# An antibody Fv against an actinomycete flavin reductase

The target is a flavin reductase family protein from Actinomycetes, possibly one domain of it: MSRLAGGVALVAAHDPDEGAAGEDVGMTATAFLSVSLTPPMVLISVRTGSRMGDLLEGQPLWAVSVLAEGQRQTAGRFAMRNRISDRLLFADLPHERGPRSGAPLVTGALANVECRTASRVEAGDHTLVIGHVLAAHLPSPGARPLIHFKGRYETLG

The starting antibody Fv is: VH: EVQLVESGGGLVQPGGSLKLSCAASGFTFSDKPINWVRQAPGKGLEWVARIITKKNDYDTYYADSVKDRFTISRDDSKNTAYLQMNNLKTEDTAVYYCARREDKRGRSSYYWGQGTLVTVSS VL: QTVVTQEPSLTVSPGGTVTLTCGSSTGAVTKPYYPNWVQQKPGQAPRGLIGSTYLKGSGTPARFSGSLLGGKAALTLSGVQPEDEAEYYCLLIHGALRVFGGGTKLTVL

The two are predicted to dock like this:
Amino acid sequence: MSRLAGGVALVAAHDPDEGAAGEDVGMTATAFLSVSLTPPMVLISVRTGSRMGDLLEGQPLWAVSVLAEGQRQTAGRFAMRNRISDRLLFADLPHERGPRSGAPLVTGALANVECRTASRVEAGDHTLVIGHVLAAHLPSPGARPLIHFKGRYETLG
Amino acid sequence: EVQLVESGGGLVQPGGSLKLSCAASGFTFSDKPINWVRQAPGKGLEWVARIITKKNDYDTYYADSVKDRFTISRDDSKNTAYLQMNNLKTEDTAVYYCARREDKRGRSSYYWGQGTLVTVSS
Amino acid sequence: QTVVTQEPSLTVSPGGTVTLTCGSSTGAVTKPYYPNWVQQKPGQAPRGLIGSTYLKGSGTPARFSGSLLGGKAALTLSGVQPEDEAEYYCLLIHGALRVFGGGTKLTVL
């Protein structure tokens, strides 16, 4: 799979049960697909039993930020196994609160998409989560995408 | 099967104290915030207190009506949450429930116990 | 002081459709308030029905559905049964606090 080039996204959701006003959870992902235009629907793949996987079992509202090339550090921080808490990561990440999902939307991303879960498919050690698109926004429409290839973050030349 | 069983209710005079327990089974207790909710006779539901998990340092939150008189706590090794009620008033008379959020397999709601009655009366 | 407002009572015939609403004094109820619906029959403990606006709990009958409607949370019962006669509470999340509505008494005649 390291030879499959792909765009990099941050999947985010809000856990209203943790912390004073809740807690944001984030996950770097390369499995983000458009799966329908009418109605507009997308798909993400989430590791079963992960913090995000557990949260999304009861949180139907989430968001995806398609990362720009200048957001490599952000992607790396959310991909680390022994990373600091997501609360601290989001405190250091420019973002806005998604009005439809309550999830953080990364500032300067190529696109932000707010979603409601439509269905789930178990796929081995992952769960495919299909979502209805509630809103979409292009914070930086001219930005170049962050790419993942050969285990590295790359850019389009 | 998720179960929440409250105990420790009873009759107490104004100014007195009681400690309620909520014994939990059927889920990983340490992973879930726990709530206390009360219902005065003939009245609606009122949220009382919430304690979150070890990940968030067991932070606690209270309704204004009980703040500084009630203390919520938990013992994850015993799968039990507690509500220490001090300086009780007649308006604290209610059935006290513990509750937690269900959030599995695309389902969400709250699990509730059967409740324990607290009567504050001279 | 945040107030969560529900209709005090509603009446519906068996087999009919009824919608209960839940509003907030702080403004329109949006999806991040995470509306929950709770059923309580006389002499019984509350029973969770709907969480996170739309999601049914375990054992929630299919005739119950949750939505947002006109800036309020909504619980719709389609094909109402006599056993649905109960009090229904809405719960909204306001930061660290949880706020219940006053409840709607549903009568099935």

The site includes the target's acidic loop region from D15 to E23, a helix and turn spanning R51 to L61, and neighbouring surface around S101 and R116. Numbering is sequential along each chain and follows no antibody scheme.

All structures and binding outcomes here are computed predictions, not measurements. Each variant is built on and compared with the incumbent, the best design so far.

## CDR-H3 beside the target helix

What does heavy-chain D103R do, given that the aspartate only grazes target D54, E57 and G58?

Predicted binding is improved, and the variant becomes the incumbent. The arginine forms salt bridges with target D15 and D17 and rests against G58, while heavy-chain R107 gains a backbone hydrogen bond with target E57. A long, positive side chain probably suits this acidic patch.

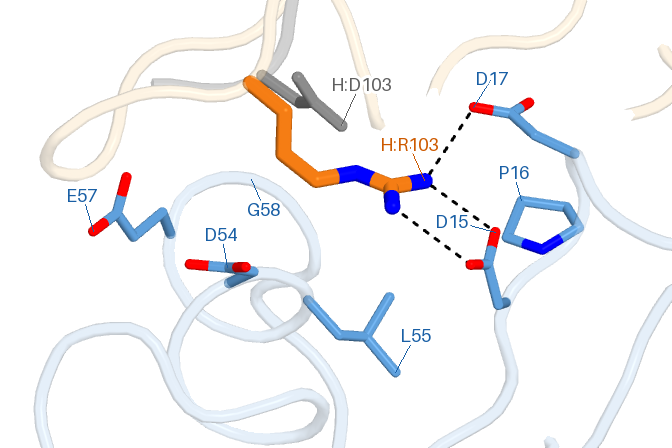
Heavy-chain D103R is shown near target D15, D17 and G58, with the old side chain gray, the new one orange and target residues blue. Dashes in these pictures mark polar contacts in a single prediction; the discussion ignores those that don't recur across predictions.

Heavy-chain R107 now bonds to target E57, backbone to backbone. How does R107G fare?

Predicted affinity decreases sharply. The glycine merely brushes target G58, and light-chain A96 loses its backbone bond with target A20. Glycine's flexibility may unsettle the loop shape that backbone pairing requires.

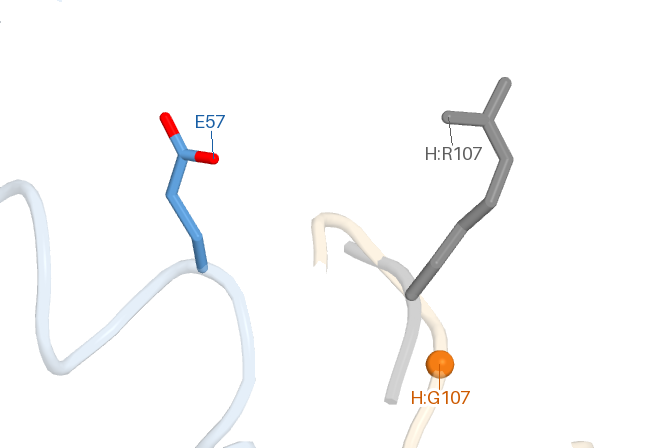
Heavy-chain R107G is shown beside target E57.

## Around the acidic loop

What if heavy-chain T53Y replaces the threonine that hydrogen-bonds to target E18?

The variant is predicted to bind far more weakly. No reliable bound arrangement emerges, so its contacts are unknown, but the ring may be too bulky here.

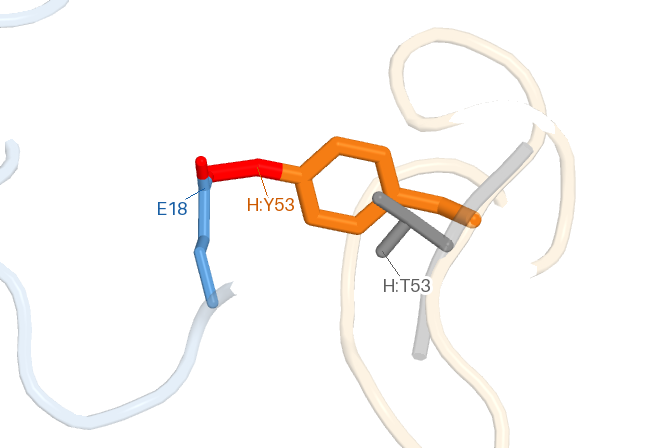
Heavy-chain T53Y is shown beside target E18.

Light-chain Y34 lies against target H14 and P16. What follows from Y34I?

Predicted binding is greatly reduced, and the antibody cannot be placed with confidence. A branched aliphatic side chain probably cannot reproduce the ring's broad contact with the target proline.

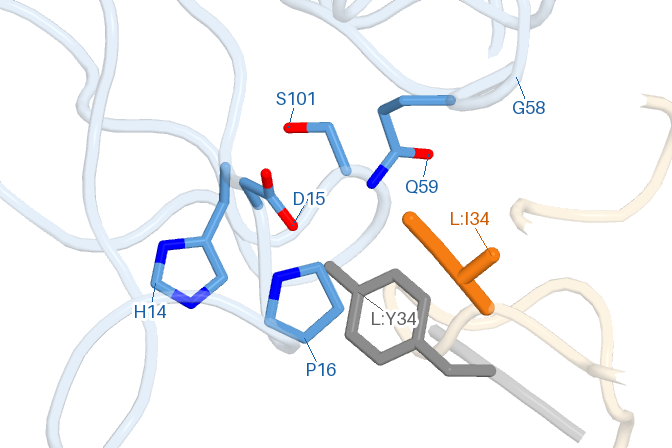
Light-chain Y34I appears with target H14, P16 and Q59.

How does light-chain R98T fare, where the arginine hydrogen-bonds to the backbone of target P16?

It is predicted to diminish binding severely, leaving the complex uncertain. Threonine is probably too short to reach that backbone, and it removes a positive charge near the acidic loop.

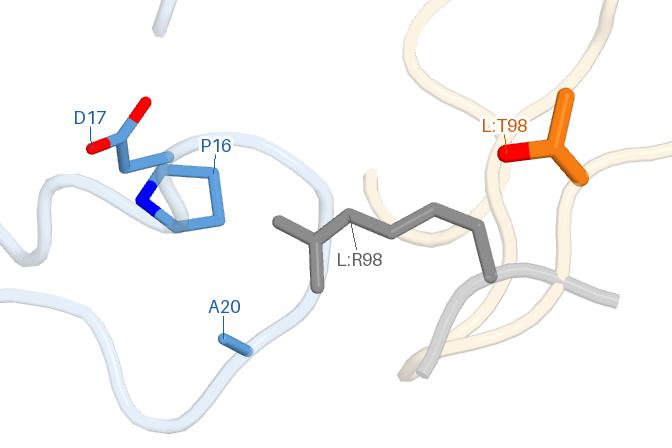
Light-chain R98T appears with target P16, D17 and A20.

Heavy-chain N56 hydrogen-bonds to target E18. What does N56E do?

Predicted affinity decreases steeply, with no dependable structure to inspect. A likely cause is the exchange of a hydrogen-bond donor for a negative charge facing another glutamate.

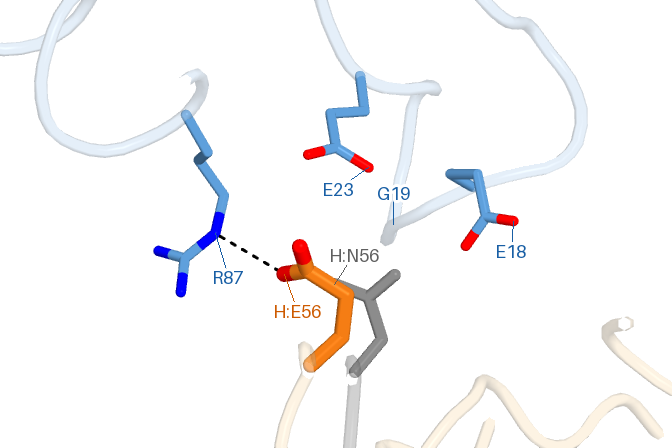
Heavy-chain N56E is drawn with target E18, E23 and R87.

What about heavy-chain K55Y, where the lysine forms a salt bridge with target E23 but sits near the positive R51?

Predicted binding is reduced. The tyrosine finds no stable contact, although heavy-chain N56 gains a hydrogen bond to target E23 and light-chain Y34 meets target Q59. A flexible, positive side chain may fit this polar edge better than a ring.

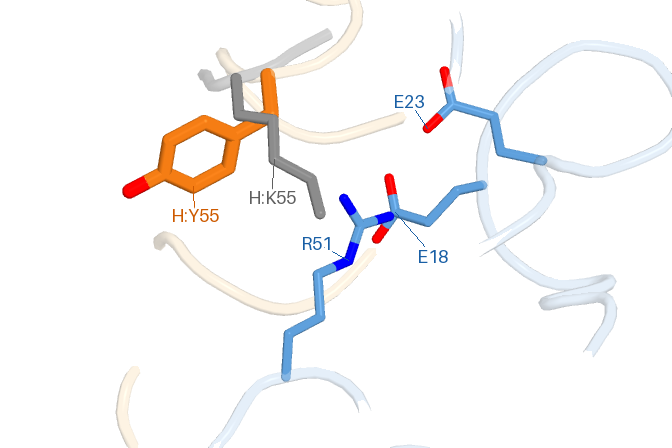
Heavy-chain K55Y is drawn with target E18, E23 and R51.

## Backbone contacts of CDR-H3 and CDR-L3

Heavy-chain R105 makes a salt bridge with target E122 and a backbone hydrogen bond to E57. What happens with R105Y?

Predicted binding is essentially unchanged, so the incumbent stays. The tyrosine keeps the backbone bond without the salt bridge, suggesting that this charge pair adds little.

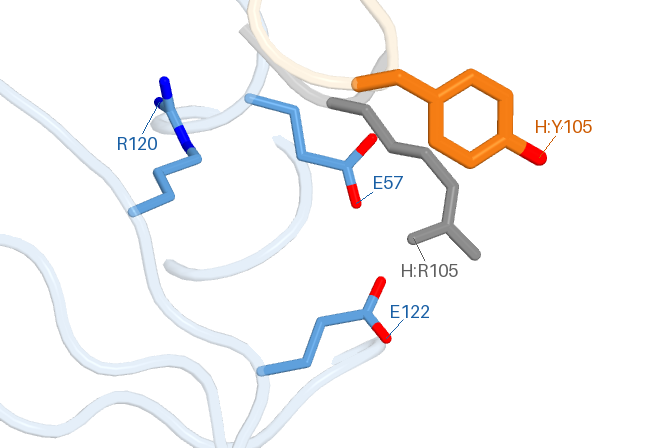
Heavy-chain R105Y is shown near target E57, R120 and E122.

How does light-chain A96D compare, where the alanine touches target A20 and shares a backbone hydrogen bond with it?

Predicted affinity stays about level, and the mutation is not kept. Aspartate preserves both contacts, which seem to depend little on this side chain.

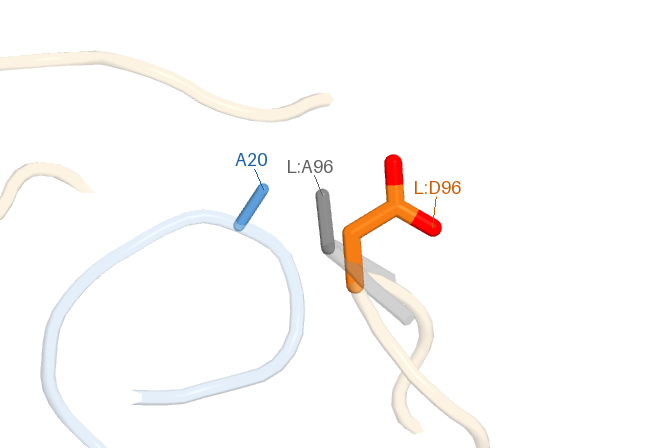
Light-chain A96D is shown beside target A20.

## CDR-L1 and the target's S101 loop

Light-chain P32 rests on target S101 and G102. What does P32G do?

The variant is predicted to bind more weakly. Glycine holds no lasting contact, and light-chain K31 now lies near the like-charged target R116. Heavy-chain K55 loses its salt bridge to target E23, and light-chain A96 its contacts with target A20. A looser CDR-L1 may shift the whole fit.

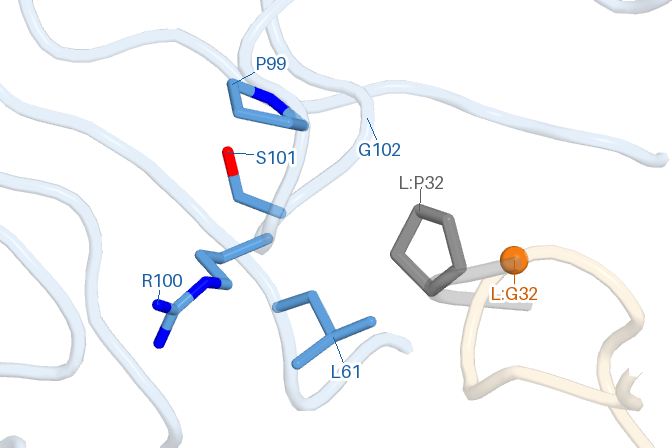
Light-chain P32G appears with target L61 and P99 through G102.

What if light-chain P32T instead replaces that proline against target S101 and G102?

Predicted affinity increases, and P32T joins heavy-chain D103R in the incumbent. The threonine only skims target L61 and P99 through G102. Heavy-chain N56 gains a hydrogen bond to target E23 as heavy-chain K55 loses its salt bridge there. Light-chain Y34 leaves target H14, and light-chain A96 loses its bond to target A20. These contacts do not readily explain the gain. Perhaps threonine lets the loop adjust without making it as floppy as glycine does.

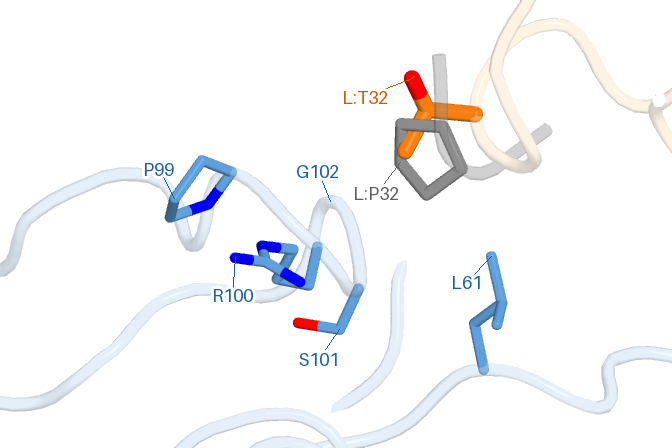
Light-chain P32T appears with target L61 and P99 through G102.

## Between the acidic loop and the turn

Heavy-chain R103 pairs with target D15 and D17 and lies against G58. How does R103L fare?

Predicted binding is reduced, so arginine stays. Leucine keeps the G58 contact but loses both salt bridges, which probably account for arginine's advantage. Heavy-chain T53 and K55 regain their bonds to target E18 and E23, respectively, apparently without making up the loss.

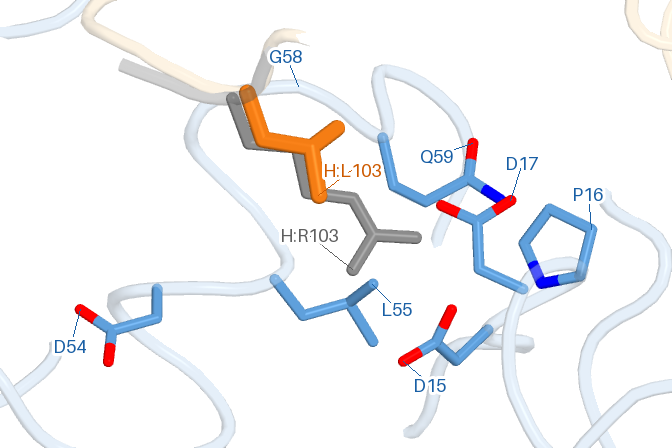
Heavy-chain R103L is drawn with target D15, D17 and G58.

What does light-chain Y34L do, now that the tyrosine touches target P16 and Q59 and hydrogen-bonds to the latter?

It is predicted to diminish binding greatly, and no trustworthy complex results. Since isoleucine behaves similarly, hydrophobicity alone seems insufficient. The ring, its hydroxyl or both probably matter.

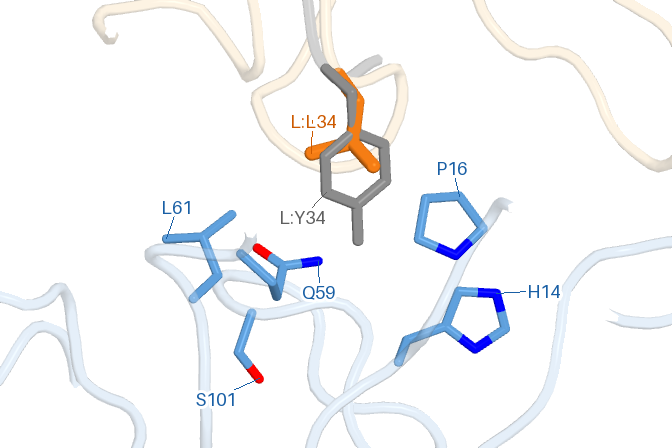
Light-chain Y34L is drawn with target H14, P16 and Q59.

## Beside target R116 and E18

Light-chain K31 leans on target L61, close to the positive R116. What follows from K31E?

The variant is predicted to bind more tightly and becomes the incumbent. Glutamate keeps the L61 contact and forms a salt bridge with R116, though light-chain Y54 loses touch with target P60. Turning repulsion into attraction is the likely benefit.

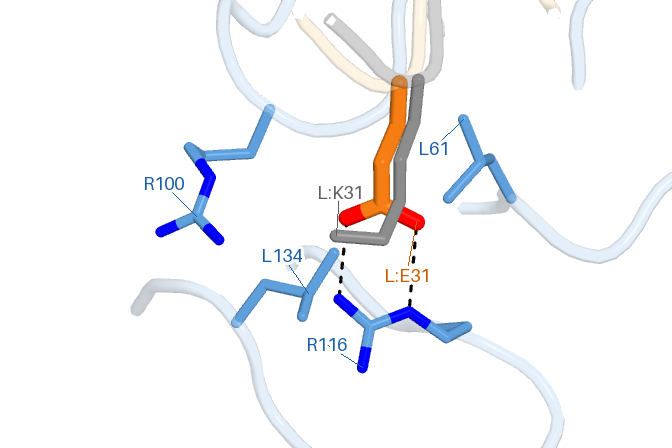
Light-chain K31E is shown near target L61, R100 and R116.

How does heavy-chain T53D compare, with the threonine now only brushing target E18?

Predicted binding is about the same, and threonine is retained. The aspartate sits near the like-charged E18 at no evident cost. Set beside T53Y, this suggests that size matters more than charge here.

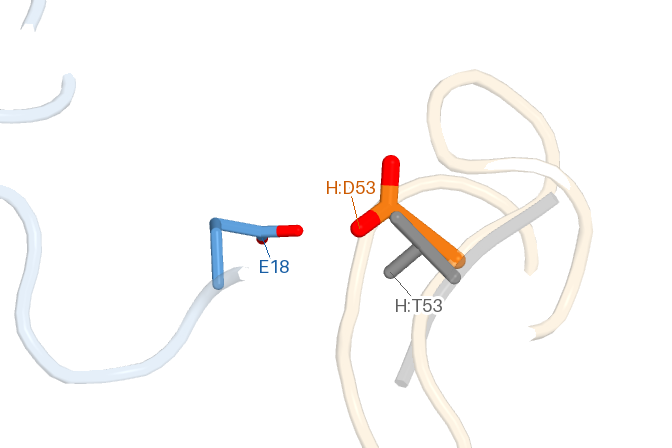
Heavy-chain T53D is shown beside target E18.

## The whole interface

The best design carries heavy-chain D103R and light-chain K31E+P32T. It is predicted to bind far more tightly than the start, with a confidently modelled interface.

Its sequence is: VH: EVQLVESGGGLVQPGGSLKLSCAASGFTFSDKPINWVRQAPGKGLEWVARIITKKNDYDTYYADSVKDRFTISRDDSKNTAYLQMNNLKTEDTAVYYCARRERKRGRSSYYWGQGTLVTVSS VL: QTVVTQEPSLTVSPGGTVTLTCGSSTGAVTETYYPNWVQQKPGQAPRGLIGSTYLKGSGTPARFSGSLLGGKAALTLSGVQPEDEAEYYCLLIHGALRVFGGGTKLTVL

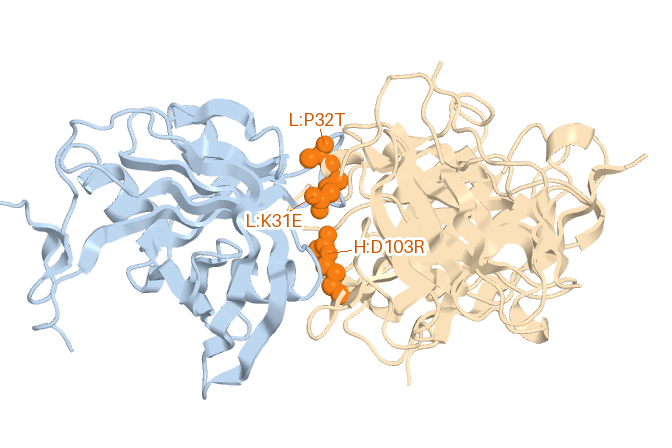
The final complex shows the target in pale blue, the binder in pale orange and the side chains that differ from the start as orange spheres.

What does this target want from a binder?

The predictions favor charges matched to the local surface: arginine at heavy-chain 103 for target D15 and D17, and glutamate at light-chain 31 for target R116. Around the acidic loop, they favor tyrosine at light-chain 34, a long donor such as arginine at light-chain 98, asparagine at heavy-chain 56 and lysine at heavy-chain 55. Heavy-chain R50, Y61 and R101 also hold this loop in the model, though no variant tests them. Threonine is preferred at light-chain 32, while heavy-chain 105 and light-chain 96 tolerate the replacements tried.

The predictions argue against glycine at heavy-chain 107 or light-chain 32, a bulky ring at heavy-chain 53 or 55, an acid at heavy-chain 56, and aliphatic substitutes at light-chain 34 or heavy-chain 103.